# Interface edits in a minibinder against arsenate reductase

The target was an arsenate reductase from Spirochaetaceae. Its site was a largely acidic surface of loops and adjoining helices.

Target sequence: MLQIIGTPKCRETQKAIRWCKERRIDFQFINLSEKKLSEKEYESIFRSSEPEEYIDSEGAYYKKNGYAWRDFNPQEEVVDHPELLKTPILRYKMKTHSGFDDSFILEGQS

Starting minibinder, 68 residues: SRERLRIAREEGRHFLRAMARLRRQAAELRQRIAAGEDVEENRQKLARTERRLRDKLAAFLEMLGAVL

The two are predicted to dock like this:
Amino acid sequence: MLQIIGTPKCRETQKAIRWCKERRIDFQFINLSEKKLSEKEYESIFRSSEPEEYIDSEGAYYKKNGYAWRDFNPQEEVVDHPELLKTPILRYKMKTHSGFDDSFILEGQS
Amino acid sequence: SRERLRIAREEGRHFLRAMARLRRQAAELRQRIAAGEDVEENRQKLARTERRLRDKLAAFLEMLGAVL
Repeated sequence: MLQIIGTPKCRETQKAIRWCKERRIDFQFINLSEKKLSEKEYESIFRSSEPEEYIDSEGAYYKKNGYAWRDFNPQEEVVDHPELLKTPILRYKMKTHSGFDDSFILEGQS
Repeated sequence: SRERLRIAREEGRHFLRAMARLRRQAAELRQRIAAGEDVEENRQKLARTERRLRDKLAAFLEMLGAVL
């Protein structure tokens, strides 16, 4: 089953959810505002790609908090600061993708 | 001012730790490439690591200009 990981306030997450509902695609929404994922869960998500691909380095939170020049471990830091994530994160089986991507979603349907 | 210098010094320590970690990562990737381990994948990772080093330096220098 497709997992959409993000927050209700994220426009791209809203877009992914709406896109799936209109096409009657089954999915689980994981709301990071209500559920805190563990470091091991993030390690599993990041395993297939570079962790930096899941970090919103253009985001206000990233820039305001000095992440651009500081050392941090993405898997640890996102546990308490999911604002660092480039949401939505799409997950199907063992594959993940940062951002809304209808091709990724459709691949999981075939 | 003394507060601005203190901030710059504190952030400099964070920056130096970040650079040290990325340099170690680059060194490890170079060793794996030399050993023939996943050469193309590790070359791509190395290129990304080197880009991150440059981007962090640029961001740190921009911050220093704003603080000092």

Every structure and outcome described here was computed, and none was measured.

Both binder helices initially met the target loop Y67–D71, with E11, F15, K56, F60 and M63 gathered around target W69. Target residues are always labelled as such; all others belong to the binder.

## F60L/M63E

F60 and M63, on the second helix, both rested against target W69. The variant was predicted to bind worse than the start and had no reliable placement. A smaller side chain and a carboxylate probably made poorer cover for the indole ring.

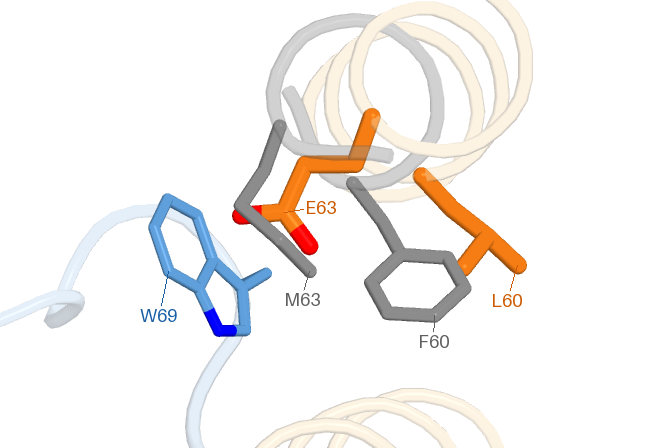
F60L/M63E laid onto the earlier pose beside target W69, with old side chains gray, new ones orange and target residues blue. These views use one predicted model apiece and draw its polar contacts as dashes; the description keeps to bonds found in a majority of the models.

## R48L/K56I

On the second helix, R48 formed a salt bridge with target E50, while K56 hydrogen-bonded to the backbone of target Y67, A68 and R70. This variant scored below the start. Its pose was uncertain, but neither aliphatic replacement could supply those polar interactions.

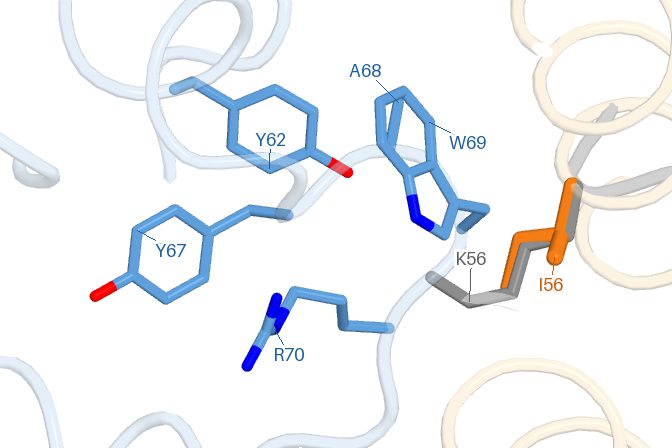
K56I on the earlier pose, with target Y62 and Y67–R70.

## E11Q/H14E/M63L

On the first helix, E11 hydrogen-bonded to target W69 and paired with target R70, to which H14 also hydrogen-bonded; M63 touched target W69. The edits were predicted to be damaging, so the start remained the best design so far. No dependable pose emerged, perhaps because the relocated negative charge served target R70 poorly.

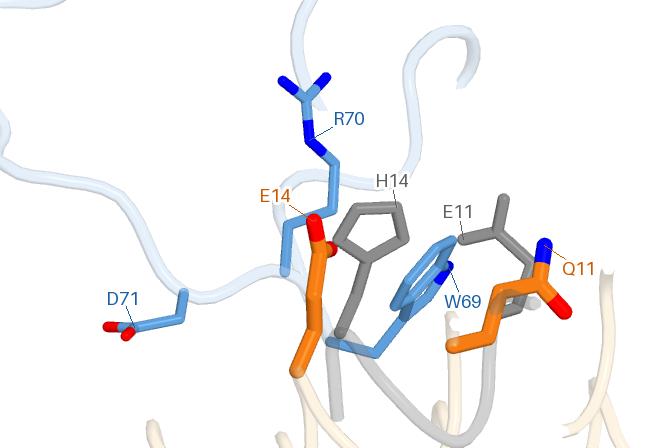
E11Q/H14E near target W69, R70 and D71.

## R17K/K45R/K56G

R17 and K45 only grazed target D71 and E50, respectively, whereas K56 bonded to the target loop's backbone. The modelled interface improved, and all three edits were carried forward.

R45 formed a salt bridge with target E50 as R48 lost its own. G56 hardly touched the target, but F15 gained a backbone-to-backbone hydrogen bond with target W69, and A59 shifted its packing from target A68 to that tryptophan. Removing the lysine may have let the loop settle closer, although this variant did not separate the edits.

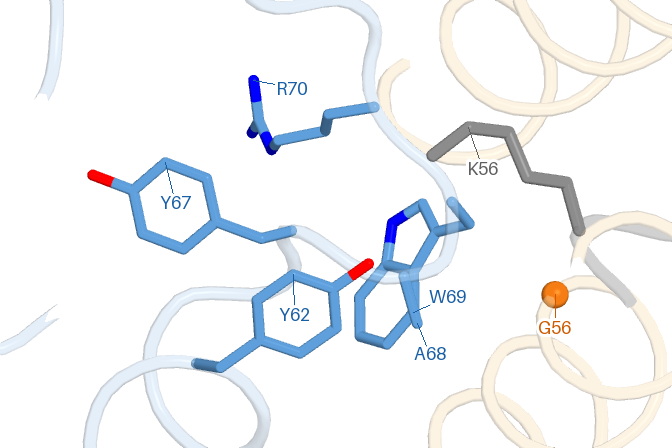
K56G facing target Y62 and Y67–R70.

## K17R/R45K/L53M

K17 brushed target D71, R45 paired with target E50, and L53 had no persistent target contact. The edits were predicted to be tolerated, scoring about level with the best design so far, and were not kept. The salt bridge from position 45 vanished, and R17 and M53 added no contacts. Since two earlier edits were reversed without evident cost, K56G probably explained the preceding gain, unless L53M masked a loss.

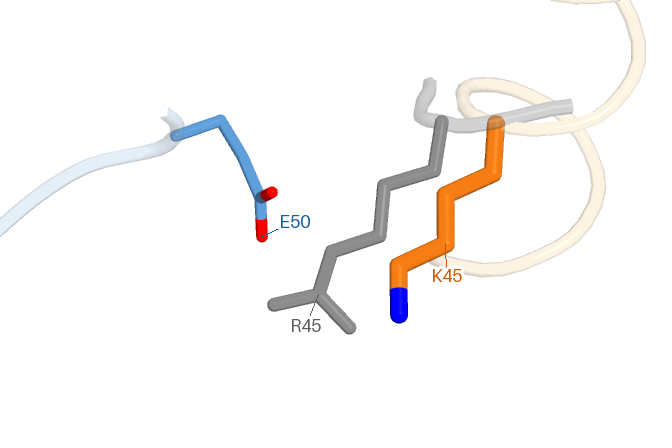
R45K beside target E50.

## E11I/A18S

E11 bonded to target W69 and R70, and A18, on the first helix, lay against target R70 and D71. The modelled interface deteriorated. I11 merely packed against target W69, S18 retained only target D71, and H14 lost its hydrogen bond to target R70. A looser hold on that arginine was a plausible cause.

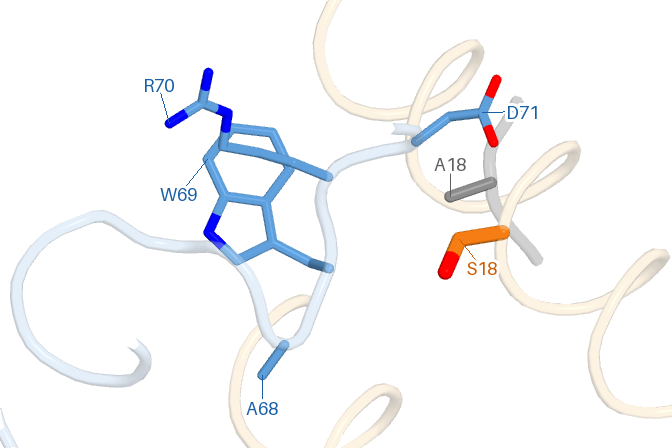
A18S beside target A68–D71.

## F15Q/A18M/A59G

F15 and A59 flanked target W69, while A18 met target R70 and D71. The variant scored far below the best design so far and could not be placed with confidence. Loss of nonpolar surface around the tryptophan may have contributed, as may another helix-loosening glycine.

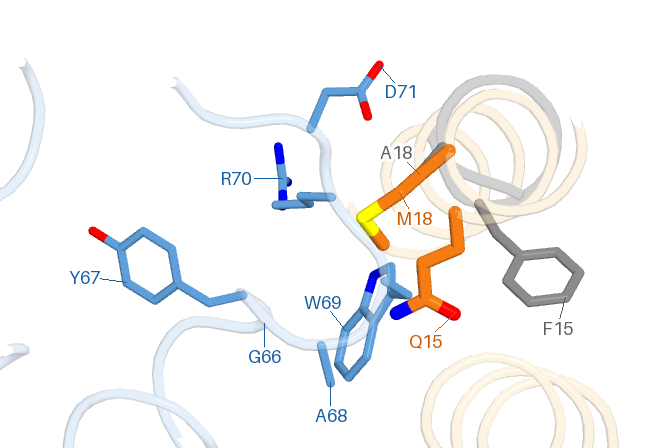
F15Q/A18M overlaid on the earlier pose, with target G66–D71.

## E11Q/F15Y/K17R

E11 paired with target R70, F15 held target W69 through packing and a backbone bond, and K17 skimmed target D71. Predicted binding was far worse, with no settled pose. Glutamine lacks the charge for a salt bridge, and tyrosine possibly pushed a hydroxyl into nonpolar surroundings. K17R had been tolerated earlier, making it the least likely cause.

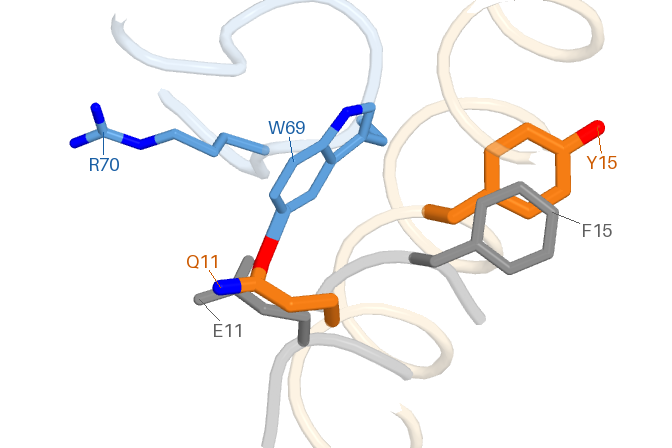
E11Q/F15Y with target W69 and R70.

## R48E/M63A

In the best design so far, R48 formed a salt bridge with target E52, and M63 contacted target W69. Replacing both was predicted to be severely damaging. The pose was unresolved, but glutamate would probably be repelled by the acidic patch, and alanine offers little reach toward the indole.

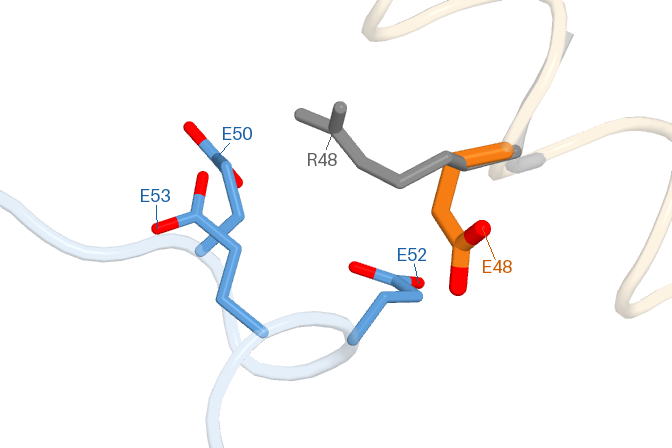
R48E on the earlier pose, facing target E50, E52 and E53.

## R48E/G56D

R48 paired with target E52, and G56 lay just within reach of target A68 and W69. The modelled interface deteriorated sharply, leaving no trustworthy arrangement. A second setback involving R48E was consistent with charge repulsion, though aspartate might also have crowded the target loop.

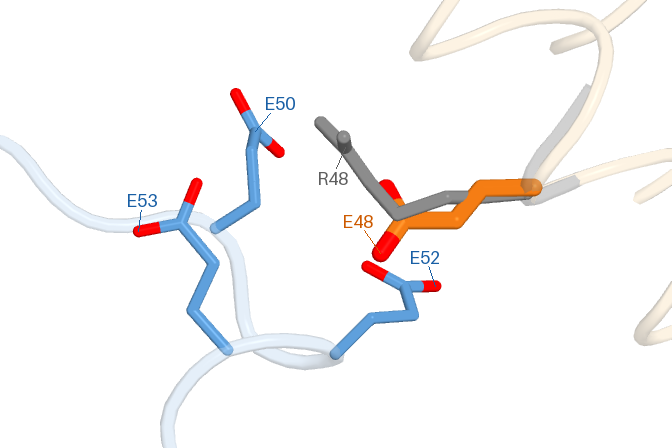
R48E superimposed on the earlier pose near target E50, E52 and E53.

## A18V/R21K

A18 touched target R70 and D71, and R21, a helical turn away, both packed and paired with that aspartate. The variant was predicted to bind worse. V18 added contact with target W69, but K21 kept only the salt bridge, and H14 lost its hold on target R70. The extra nonpolar contact apparently did not repay these losses.

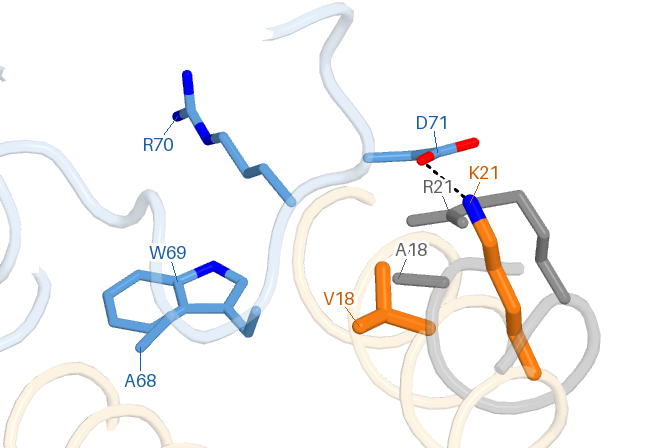
A18V/R21K alongside target A68–D71.

## F15W/A18H

F15 sat against target W69, and A18 against target R70 and D71. This pair of edits scored far below the best design so far. No credible pose was found; two bulkier, rigid side chains may have fitted poorly against the loop.

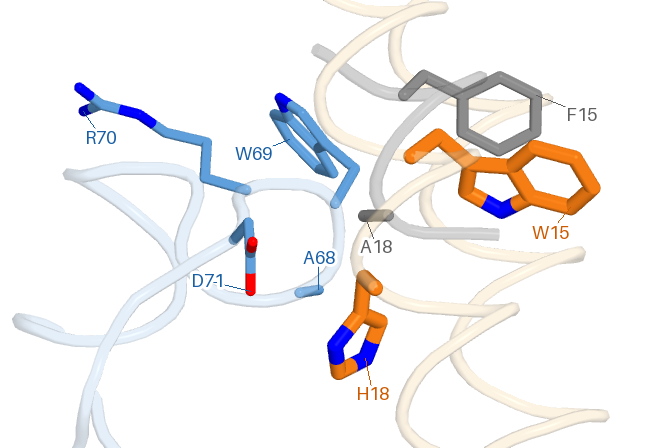
F15W/A18H with target A68–D71.

## K17N/G56K/M63F

K17 lightly touched target D71, G56 grazed target A68 and W69, and M63 leaned on that tryptophan. The combination was predicted to be highly damaging, and its placement was uncertain. Restoring lysine may have undone the suspected benefit of glycine, although either other edit could have mattered.

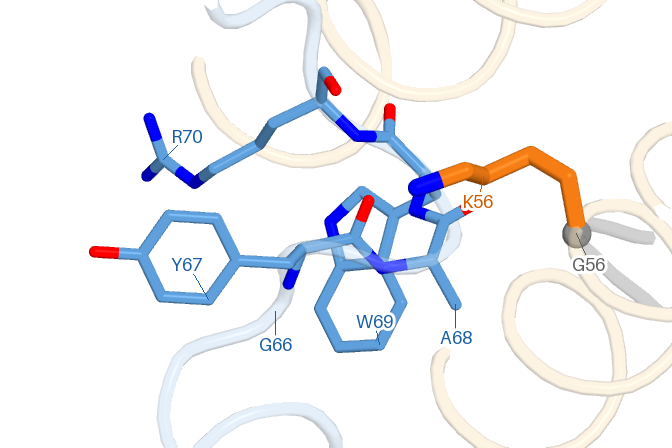
G56K laid onto the earlier pose by target G66–R70.

## E11V/H14Y/K17M

E11 and H14 both engaged target R70, with K17 on the fringe of target D71. The variant was predicted to bind far worse and lacked a well-defined pose. Valine could not reproduce the polar bonds of E11, and tyrosine was perhaps too long to stand in for histidine.

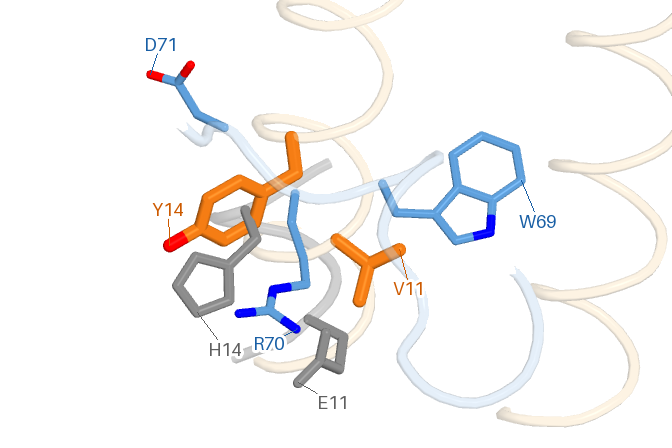
E11V/H14Y near target W69, R70 and D71.

## I7Q/R21S/A59G

I7 had no lasting target contact, R21 paired with target D71, and A59 touched target W69. The modelled interface deteriorated greatly, and no clear pose remained. Losing the arginine's charge or the alanine's methyl group could have been responsible.

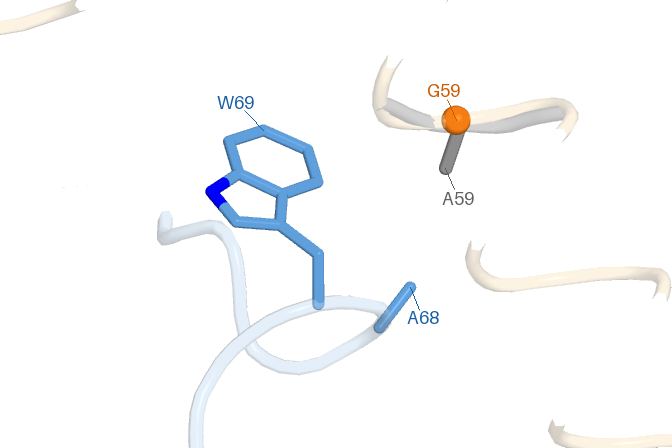
A59G on the earlier pose, beside target A68 and W69.

## G12A/H14R/E37Q

H14 hydrogen-bonded to target R70, whereas G12 and the loop residue E37 made no regular target contact. The variant scored far below the best design so far. Its geometry was unreliable, but placing an arginine beside target R70 may have introduced repulsion.

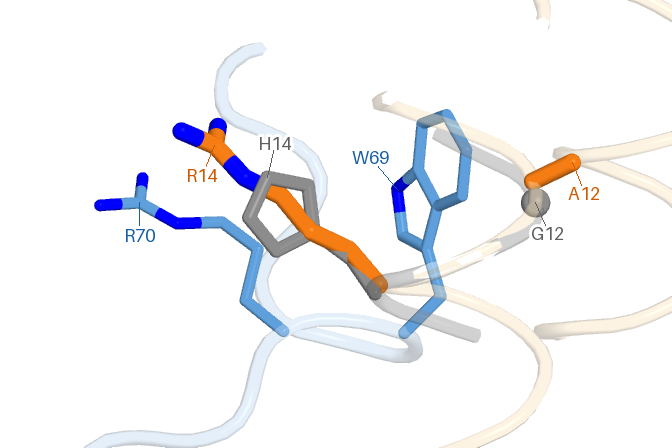
G12A/H14R with target W69 and R70.

## K17Y/M19L

K17 and M19 made only glancing contact with target D71 and A68, respectively. The edits were predicted to be strongly damaging, and no convincing pose emerged. Such marginal contacts did not explain the size of the loss.

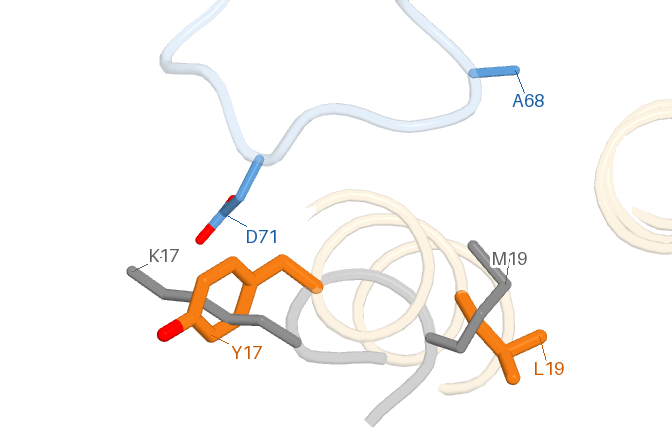
K17Y/M19L near target A68 and D71.

## F15W/F60Y

F15 and F60 met target W69 from different helices. Predicted binding became far worse, and the binder's position was left in doubt. Both replacements were still aromatic, suggesting that ring size and polarity mattered around the tryptophan.

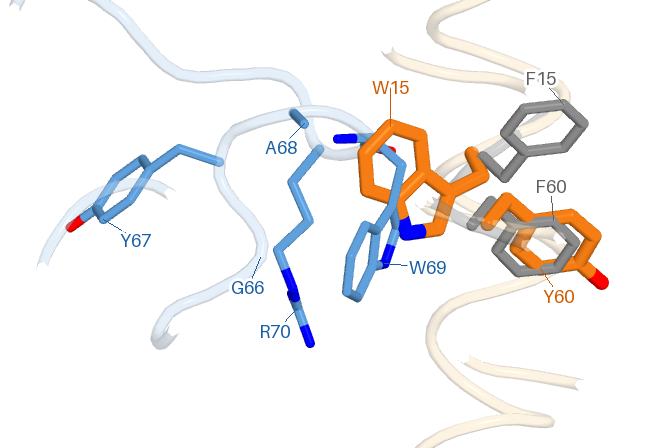
F15W/F60Y overlaid on the earlier pose, with target G66–R70.

## R2E/A18R

R2 had no stable target contact, and A18 rested on target R70 and D71. The variant was predicted to bind far better, and both edits were kept.

R18 formed a salt bridge with target E52, hydrogen-bonded to target Y62 and the backbone of target Y67, and packed along target W69–F72. H14 exchanged its hydrogen bond with target R70 for one to the backbone of target D71. R21 bonded to the backbone of target F72, and L22 reached target E52. Arginine's flexible stem probably let it follow the loop and deliver its charged tip to polar partners beyond. E2 made no steady contact, so A18R was the likelier source of the gain, although it was never tested alone.

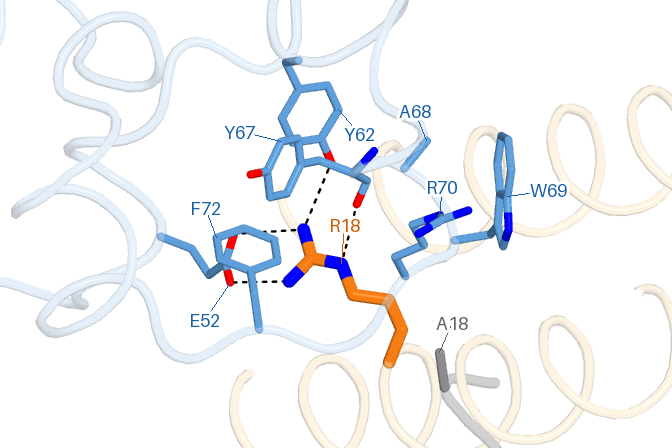
A18R among target E52, Y62, Y67–R70 and F72.

## R2E/R17K/A18R/K45R/K56G

The best design overall carried these five edits. It scored far above the start, and its interface was predicted with confidence.

Final sequence: SEERLRIAREEGRHFLKRMARLRRQAAELRQRIAAGEDVEENRQRLARTERRLRDGLAAFLEMLGAVL

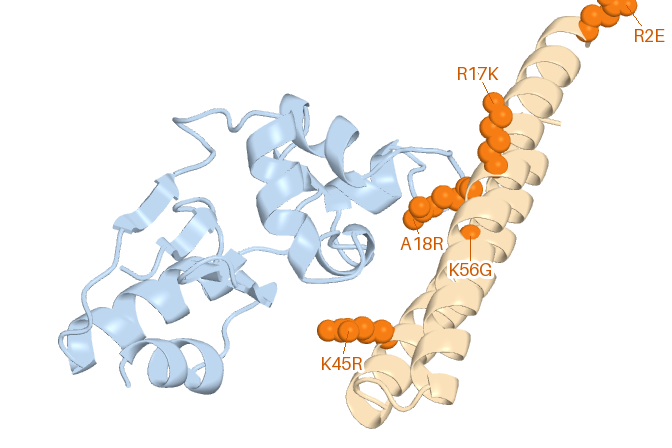
The final complex, with the target pale blue, the binder pale orange and side chains that differ from the start as orange spheres.

The predictions favor a nonpolar cradle for target W69, built from F15, A59, F60 and M63, with glycine at position 56 apparently leaving room for the loop. Around it, they favor matched polar groups: glutamate at 11 for target W69 and R70, histidine at 14 and arginine at 21 for target R70–F72, and a long, flexible arginine at 18 reaching target E52 and Y62. Positive side chains suit the acidic flank, where R32 paired with target E50, and R48 and R52 with target E53.

Because edits always came in groups, the cautions are inferences. The predictions disfavor enlarging, trimming or adding polarity to the cradle, removing the charge at 11, replacing H14 or R21, and placing an acid at 48 or a sizeable side chain at 56. At position 18, serine, valine, methionine and histidine all appeared in poorer variants, suggesting that this site rewards reach combined with a positive, hydrogen-bonding tip more than bulk alone.